# A nanobody against a phage tail assembly protein

A tryptophan at the end of a helix marks the site on this target, a phage tail assembly protein from Neisseriales. Nearby lie a serine-rich loop and an arginine. Every structure and binding outcome here comes from computation, not experiment.

Target sequence: MSEVRIQLSVPIKAHGEEITELVLRKPSPDEAKTIGVLPYRMNDYSSIPDINISAACRYVSLCAGIPPSSVDQMDIADLNTACWAVTGFFWQRGSQT

Starting nanobody: QVQLQESGGGLVQPGGSLRLSCAASGSISDNYIMGWYRQPPGKQREWVATILGGGYQKYADSVKGRFAISRDNAKNTVYLQMNDLKPEDTAVYYCNAFHLGVHSWGQGTQVTVSS

Backbone model:
Amino acid sequence: MSEVRIQLSVPIKAHGEEITELVLRKPSPDEAKTIGVLPYRMNDYSSIPDINISAACRYVSLCAGIPPSSVDQMDIADLNTACWAVTGFFWQRGSQT
Amino acid sequence: QVQLQESGGGLVQPGGSLRLSCAASGSISDNYIMGWYRQPPGKQREWVATILGGGYQKYADSVKGRFAISRDNAKNTVYLQMNDLKPEDTAVYYCNAFHLGVHSWGQGTQVTVSS
Repeated sequence: MSEVRIQLSVPIKAHGEEITELVLRKPSPDEAKTIGVLPYRMNDYSSIPDINISAACRYVSLCAGIPPSSVDQMDIADLNTACWAVTGFFWQRGSQT
Repeated sequence: QVQLQESGGGLVQPGGSLRLSCAASGSISDNYIMGWYRQPPGKQREWVATILGGGYQKYADSVKGRFAISRDNAKNTVYLQMNDLKPEDTAVYYCNAFHLGVHSWGQGTQVTVSS
């Protein structure tokens, strides 16, 4: 699973183009080190980790290759889906790179 | 969305063991959070165990050391090995899958530990 595709409920503008699909790739270790925090935190009361929304949005921008201003245009439900997608990449083991 | 079917429940004596299985109708990948919950008679559903795609496992304090969760993505199946069962483990056990912000639940399987 090297990428996640999300159909956007409203179009957004990125790089001078209107897009209707967000394509999220796995972040690199260097990108994660640059952001400096995980997009999630485990907890002691449920099976579901807590999202760090600020960090998750930075991962969405990087992983989709869109500027932060484009992330700000997203419908909030689409952004929620994207935040969980980038979080899930941290649990996927790759084969060889 | 995935459909889940639990199996392996039944009646067991205190100290006994059971292995629950949760078969998924669709592919489960590493970015699915898989878990087990249980609902004891007359009580609210409570979390039991979690397994992430990378193998990270977490358990409720009441079952640590007695229960073990595992997953086999190739078989689209999650397991709960329950050892040293106690009357307080009596409950309907539910499998849960969480993916992209959405929960999927099975119908549940009854486990009864009679003293």

Numbering runs sequentially along each chain, not by an antibody scheme. Mutations are always in the binder, and each trial is compared with the current lead, initially the starting nanobody.

## The rim of the site

Trial 1 changes Tyr56 to Leu and Leu100 to Phe; the originals touch target Met42 and Ala85, respectively. In the model, does the complex tighten or loosen?

Result: The modelled complex loosens. No reliable pose emerges, so contacts cannot explain why.

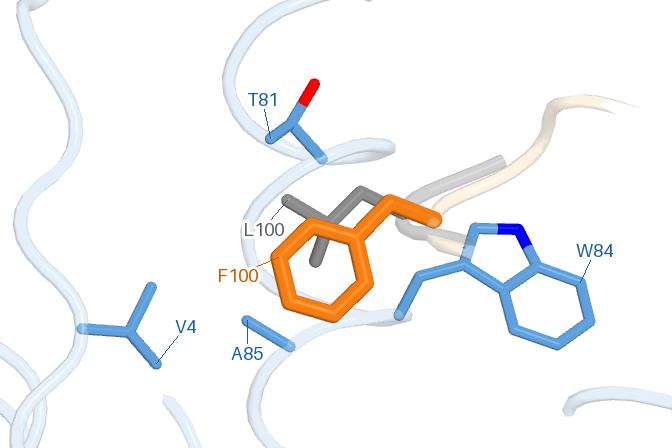
Leu100 to Phe near target Thr81, Trp84 and Ala85, with the old side chain gray, the new orange and the target blue. Throughout, dashed lines are the polar contacts of just the one model drawn; only those that persist from model to model count as bonds in the text.

Trial 2 changes Ser29 to Asp and Asn31 to Ser. Ser29 has no steady partner, while Asn31 touches target Gly88. Does this weaken binding?

Result: No, predicted binding looks unaffected, and the lead stays. Asp29 finds no partner and Ser31 meets target Gln92, suggesting a tolerant edge.

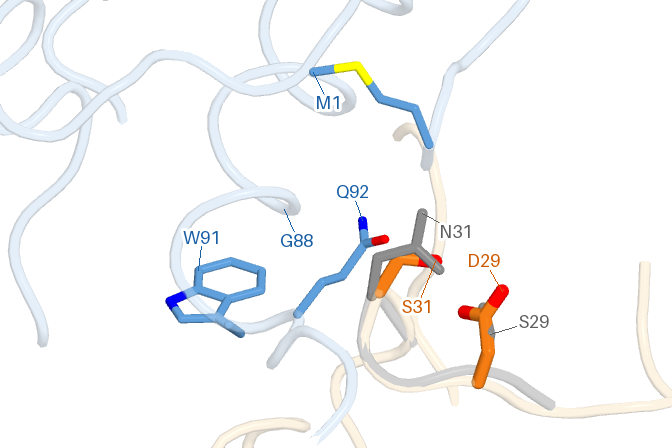
Ser29 to Asp and Asn31 to Ser near target Gly88 and Gln92.

Trial 3 changes Gly53 to Ala and Tyr56 to Thr. Gly53 grazes target Trp91, and Tyr56 rests on Met42. Is binding compromised?

Result: Yes, predicted binding suffers. Ala53 reaches Trp91, but Thr56 has no steady contact. Losing the ring may outweigh adding a methyl group.

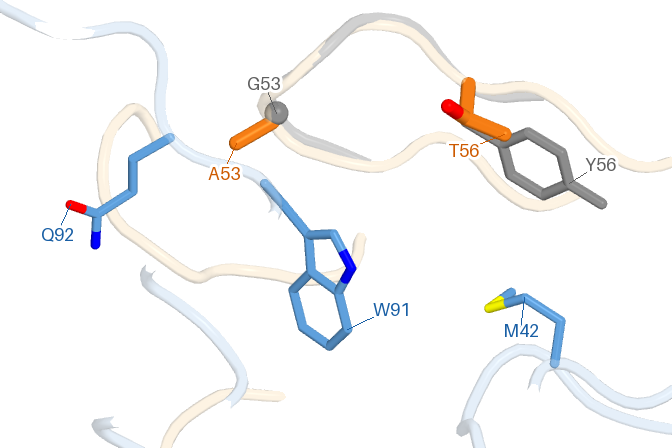
Gly53 to Ala and Tyr56 to Thr near target Met42 and Trp91.

## CDR2 and CDR3

Trial 4 changes Gly55 to Asp and Val102 to Arg, neither originally in steady contact. Does the binder hold on any differently?

Result: Yes, it is predicted to hold on better and becomes the current lead. Asp55 forms a salt bridge with target Arg93, while Arg102 has no steady partner. The charge pair plausibly outweighs binder Gly54's lost backbone hydrogen bonds to Trp91 and Arg93.

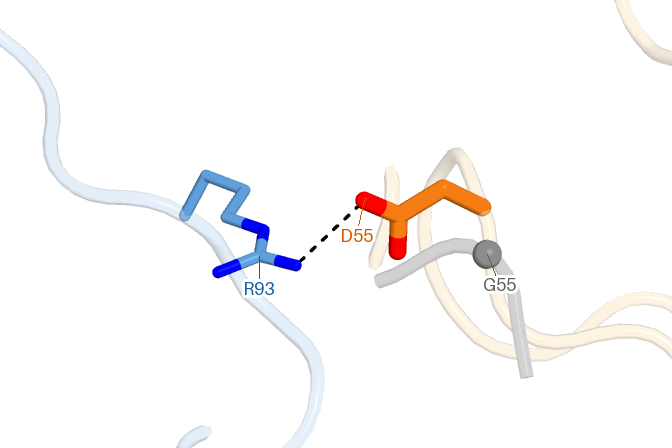
Gly55 to Asp beside target Arg93.

Trial 5 changes Leu52 to Phe and Phe98 to Leu. Leu52 touches target Met42, Pro49 and Trp91; Phe98 touches Ile48 and Trp84. Does the target gain a stronger partner?

Result: No, a much weaker one is predicted. Both positions keep their partners, but binder Ile33 loses target Ile48, and binder Thr50 loses its packing on target Ser47. Shape may matter as much as hydrophobicity.

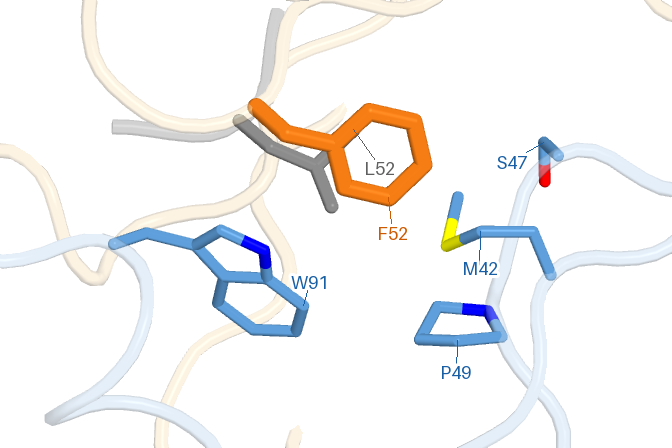
Leu52 to Phe among target Met42, Pro49 and Trp91.

Trial 6 changes Lys58 to Leu and Leu100 to Met. Lys58 touches target Met42 and hydrogen-bonds to the backbone of Asn43 and Ser46; Leu100 touches Thr81 and Ala85. Tighter or looser?

Result: The modelled complex is far looser. Met100 adds target Val4, but Leu58 only brushes Met42. Its side chain cannot donate hydrogen bonds, the likely cost.

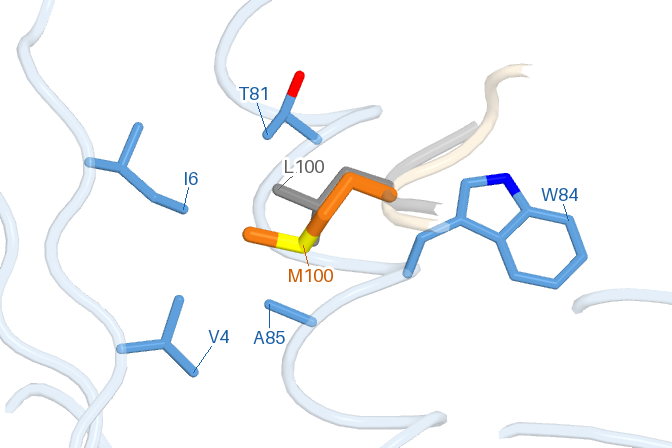
Leu100 to Met near target Val4, Thr81 and Ala85.

Trial 7 changes Leu52 to Trp and Asp55 to Gln. Leu52 sits among target Met42, Pro49 and Trp91, and Asp55 pairs with Arg93. Does this weaken binding?

Result: Yes, in the prediction it does. Trp52 misses Pro49, and neutral Gln55 scarcely reaches Arg93. Either bulk or lost charge could be responsible.

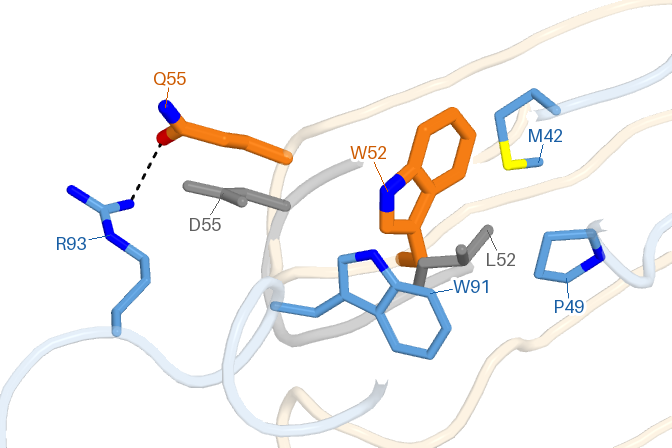
Leu52 to Trp and Asp55 to Gln near target Met42, Pro49, Trp91 and Arg93.

## The serine loop and the helix

Trial 8 changes Gly35 to Ile and Gln57 to Leu. Neither original steadily touches the target. Is binding compromised?

Result: No, predicted binding strengthens, giving a new lead. Ile35 settles against target Ser47, perhaps filling space that glycine leaves empty. Leu57 makes no steady contact, though an indirect contribution remains possible.

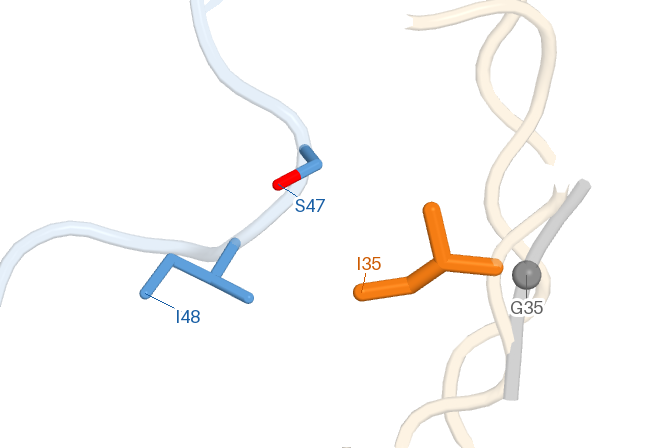
Gly35 to Ile beside target Ser47 and Ile48.

Trial 9 changes Asn31 to Trp and Leu52 to Ala. Asn31 touches target Gly88, and Leu52 touches Met42, Pro49 and Trp91. Does the binder's hold change?

Result: Yes, its predicted hold slips. Trp31 spreads over target Val4, Ala85, Gly88 and Phe89 and hydrogen-bonds to Gln92, but Ala52 keeps only Trp91. Extra rim contact apparently cannot offset a hollowed centre.

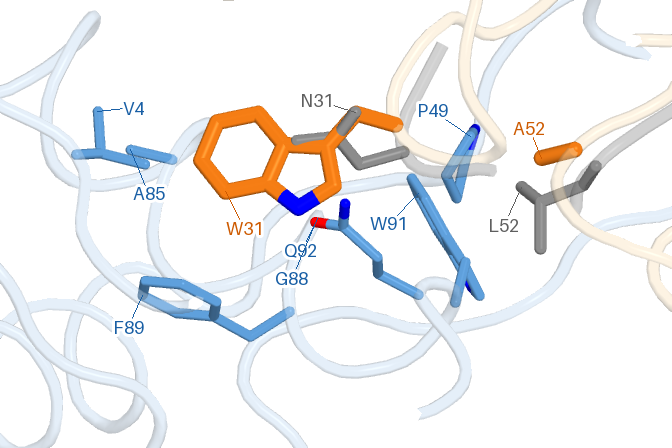
Asn31 to Trp and Leu52 to Ala near target Pro49, Gly88, Trp91 and Gln92.

Trial 10 changes Phe98 to Glu and Gly101 to Val. Phe98 lies against target Ile48 and Trp84; Gly101 skims Asn80 and Trp84. Is this a stronger partner?

Result: No, a far weaker one in the model. Val101 meets Trp84, but Glu98 hardly touches Ile48. A carboxylate probably suits this nonpolar patch poorly.

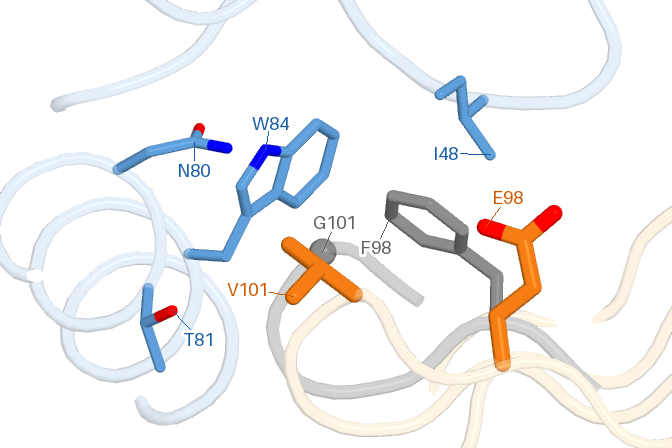
Phe98 to Glu and Gly101 to Val near target Ile48 and Trp84.

Trial 11 changes Ile35 to Gln and Gly53 to Ile. Ile35 rests on target Ser47, and Gly53 grazes Trp91. Does the complex tighten or loosen?

Result: It loosens in the model. Ile53 touches Trp91 and Arg93, and Gln35 hydrogen-bonds to Ser47. However, binder Tyr37 and Thr50 lose their hydrogen bonds to that serine, so glutamine may disrupt an existing network.

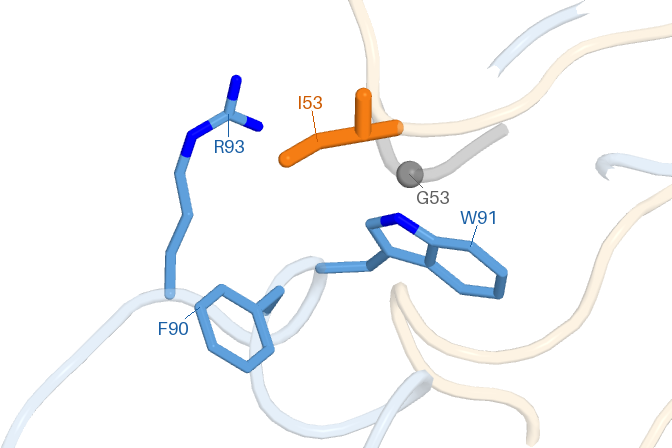
Gly53 to Ile near target Phe90, Trp91 and Arg93.

## Around the target's Trp91

Trial 12 changes Ile33 to Trp and Asp55 to Tyr. Ile33 touches target Ile48, Pro49 and Trp91, while Asp55 pairs with Arg93. Does this weaken binding?

Result: Yes, predicted binding drops sharply. Trp33 keeps those partners, but binder Tyr37 and Thr50 stop packing on target Ser47, suggesting crowding. Tyr55 touches Arg93 and hydrogen-bonds to Trp91's backbone, without a salt bridge.

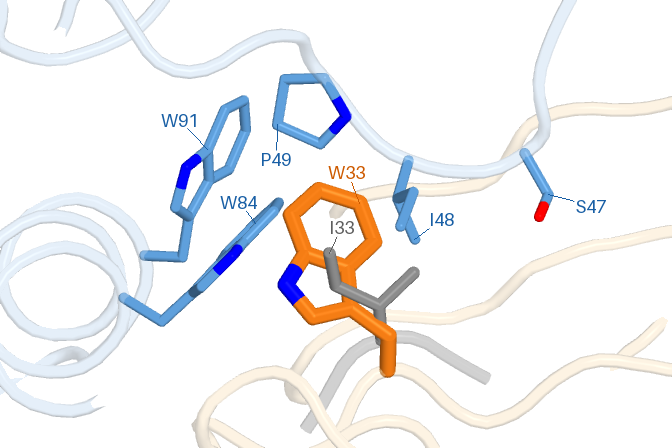
Ile33 to Trp among target Ile48, Pro49 and Trp91.

Trial 13 changes Asp55 to Val and Leu100 to Pro. Asp55 pairs with target Arg93; Leu100 now touches Val4 and Ala85. Is binding compromised?

Result: Yes, severely in the model. Val55 merely rests on Arg93, and Pro100 touches only Thr81. Besides the lost charge pair, proline may distort CDR3.

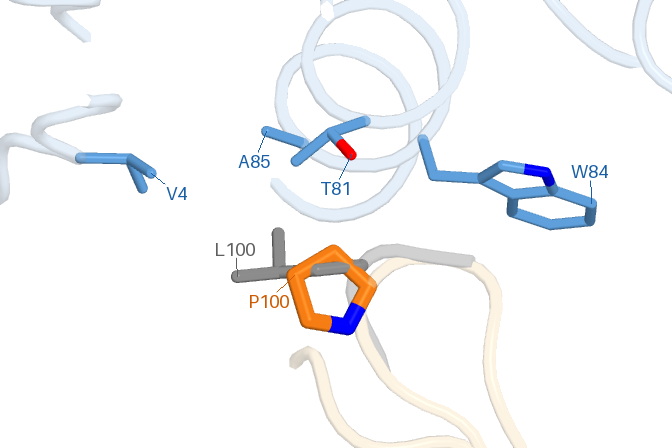
Leu100 to Pro near target Val4, Thr81 and Ala85.

Trial 14 changes Ile33 to Val and Leu52 to Pro. Both originals touch target Pro49 and Trp91, with Ile33 also reaching Ile48 and Leu52 reaching Met42. Does the binder hold differently?

Result: Yes, it loses much of its predicted hold. Each replacement keeps only Trp91, probably being too short to span the patch.

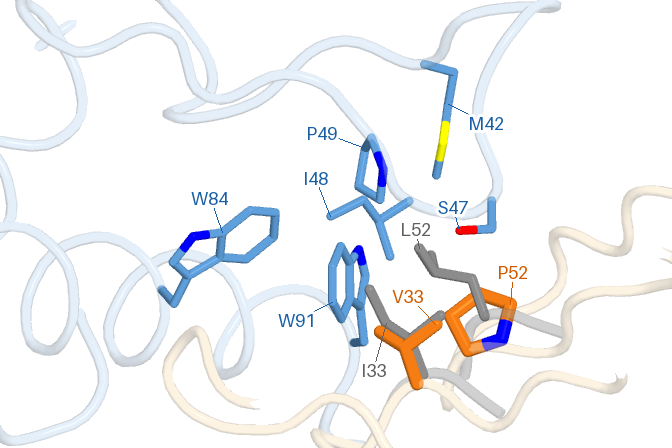
Ile33 to Val and Leu52 to Pro near target Met42, Ile48, Pro49 and Trp91.

Trial 15 changes Asp30 to Met and Ile33 to Tyr. Asp30 skims target Trp91, Gln92 and Arg93; Ile33 touches Ile48, Pro49 and Trp91. Is this a stronger partner?

Result: No, a much weaker one is predicted. Met30 stays marginal, Tyr33 trades Trp91 for Trp84, and binder Leu52 loses Pro49. The ring may be too large here.

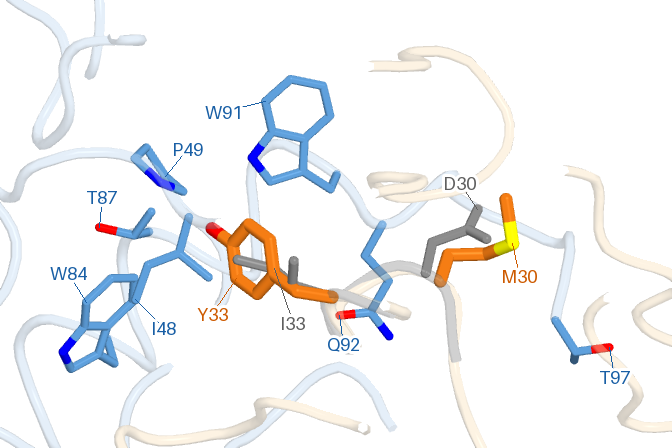
Asp30 to Met and Ile33 to Tyr near target Ile48, Pro49, Trp84 and Trp91.

Trial 16 changes Ile35 to Gly and Asp55 to Val; the originals engage target Ser47 and Arg93, respectively. Tighter or looser?

Result: The modelled complex loosens. Neither replacement makes steady contact, which supports a role for the packing, the salt bridge or both.

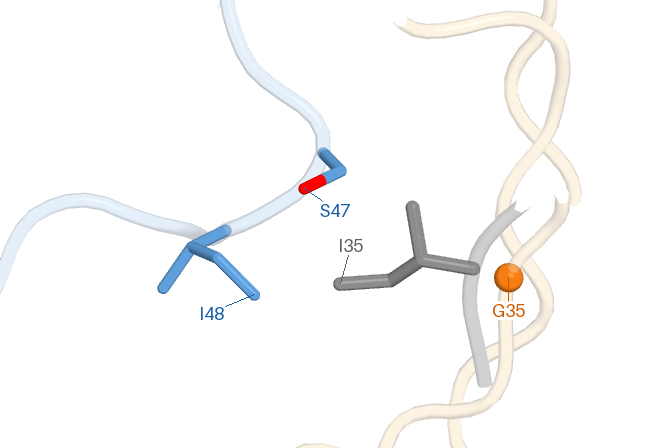
Ile35 to Gly beside target Ser47 and Ile48.

Trial 17 changes Leu52 to Met and Tyr56 to Phe. Both originals touch target Met42, and Leu52 also touches Pro49 and Trp91. Does this weaken binding?

Result: No, predicted binding strengthens, and this becomes the lead. Met52 keeps all three partners, while Phe56 shifts to Trp91 and Arg93. Flexible methionine may fit where rings do not, and phenylalanine suits those flat side chains, but their contributions cannot be separated.

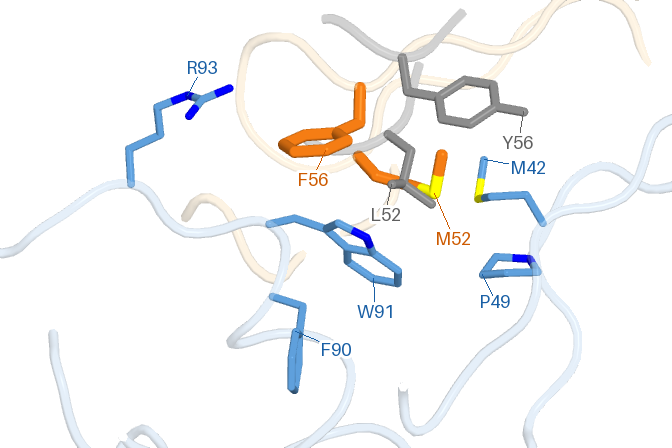
Leu52 to Met and Tyr56 to Phe near target Met42, Pro49, Trp91 and Arg93.

## What the target wants

The best design carries the mutations from trials 4, 8 and 17. It has a confidently modelled interface and is predicted to bind far better than the start.

Final nanobody: QVQLQESGGGLVQPGGSLRLSCAASGSISDNYIMIWYRQPPGKQREWVATIMGGDFLKYADSVKGRFAISRDNAKNTVYLQMNDLKPEDTAVYYCNAFHLGRHSWGQGTQVTVSS

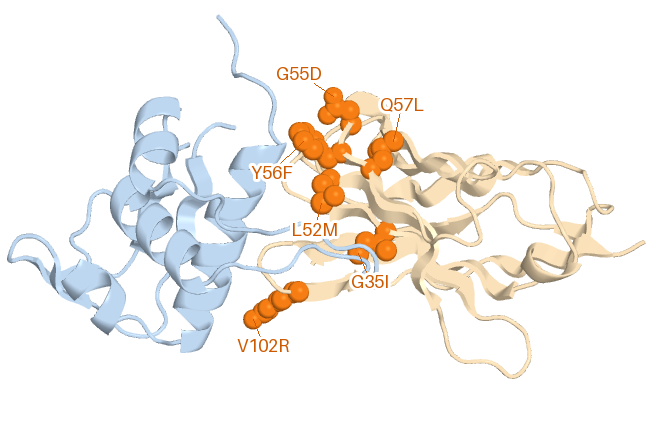
The final complex, with the target pale blue, the binder pale orange and changed side chains as orange spheres.

Because mutations came in pairs, preferences at single positions are inferences. The predictions favor medium-sized aliphatic side chains over target Met42, Ile48, Pro49 and Trp91: isoleucine at binder position 33 and methionine or leucine at 52. They favor aromatic rings at 56 and 98, the latter against target Ile48 and Trp84, and leucine at 100 against the helix.

Around target Ser47, they favor binder Ile35 for packing, with Tyr37 and Thr50 supplying hydrogen bonds. Binder Lys58 serves the same loop's backbone, while negatively charged Asp55 meets target Arg93.

The predictions argue against rings or shortened side chains at 33 and 52, enlarging Gly53, putting a charge at 98 or proline at 100, and removing the charges at 55 and 58. Added contacts tend not to pay when they come at the expense of this central fit.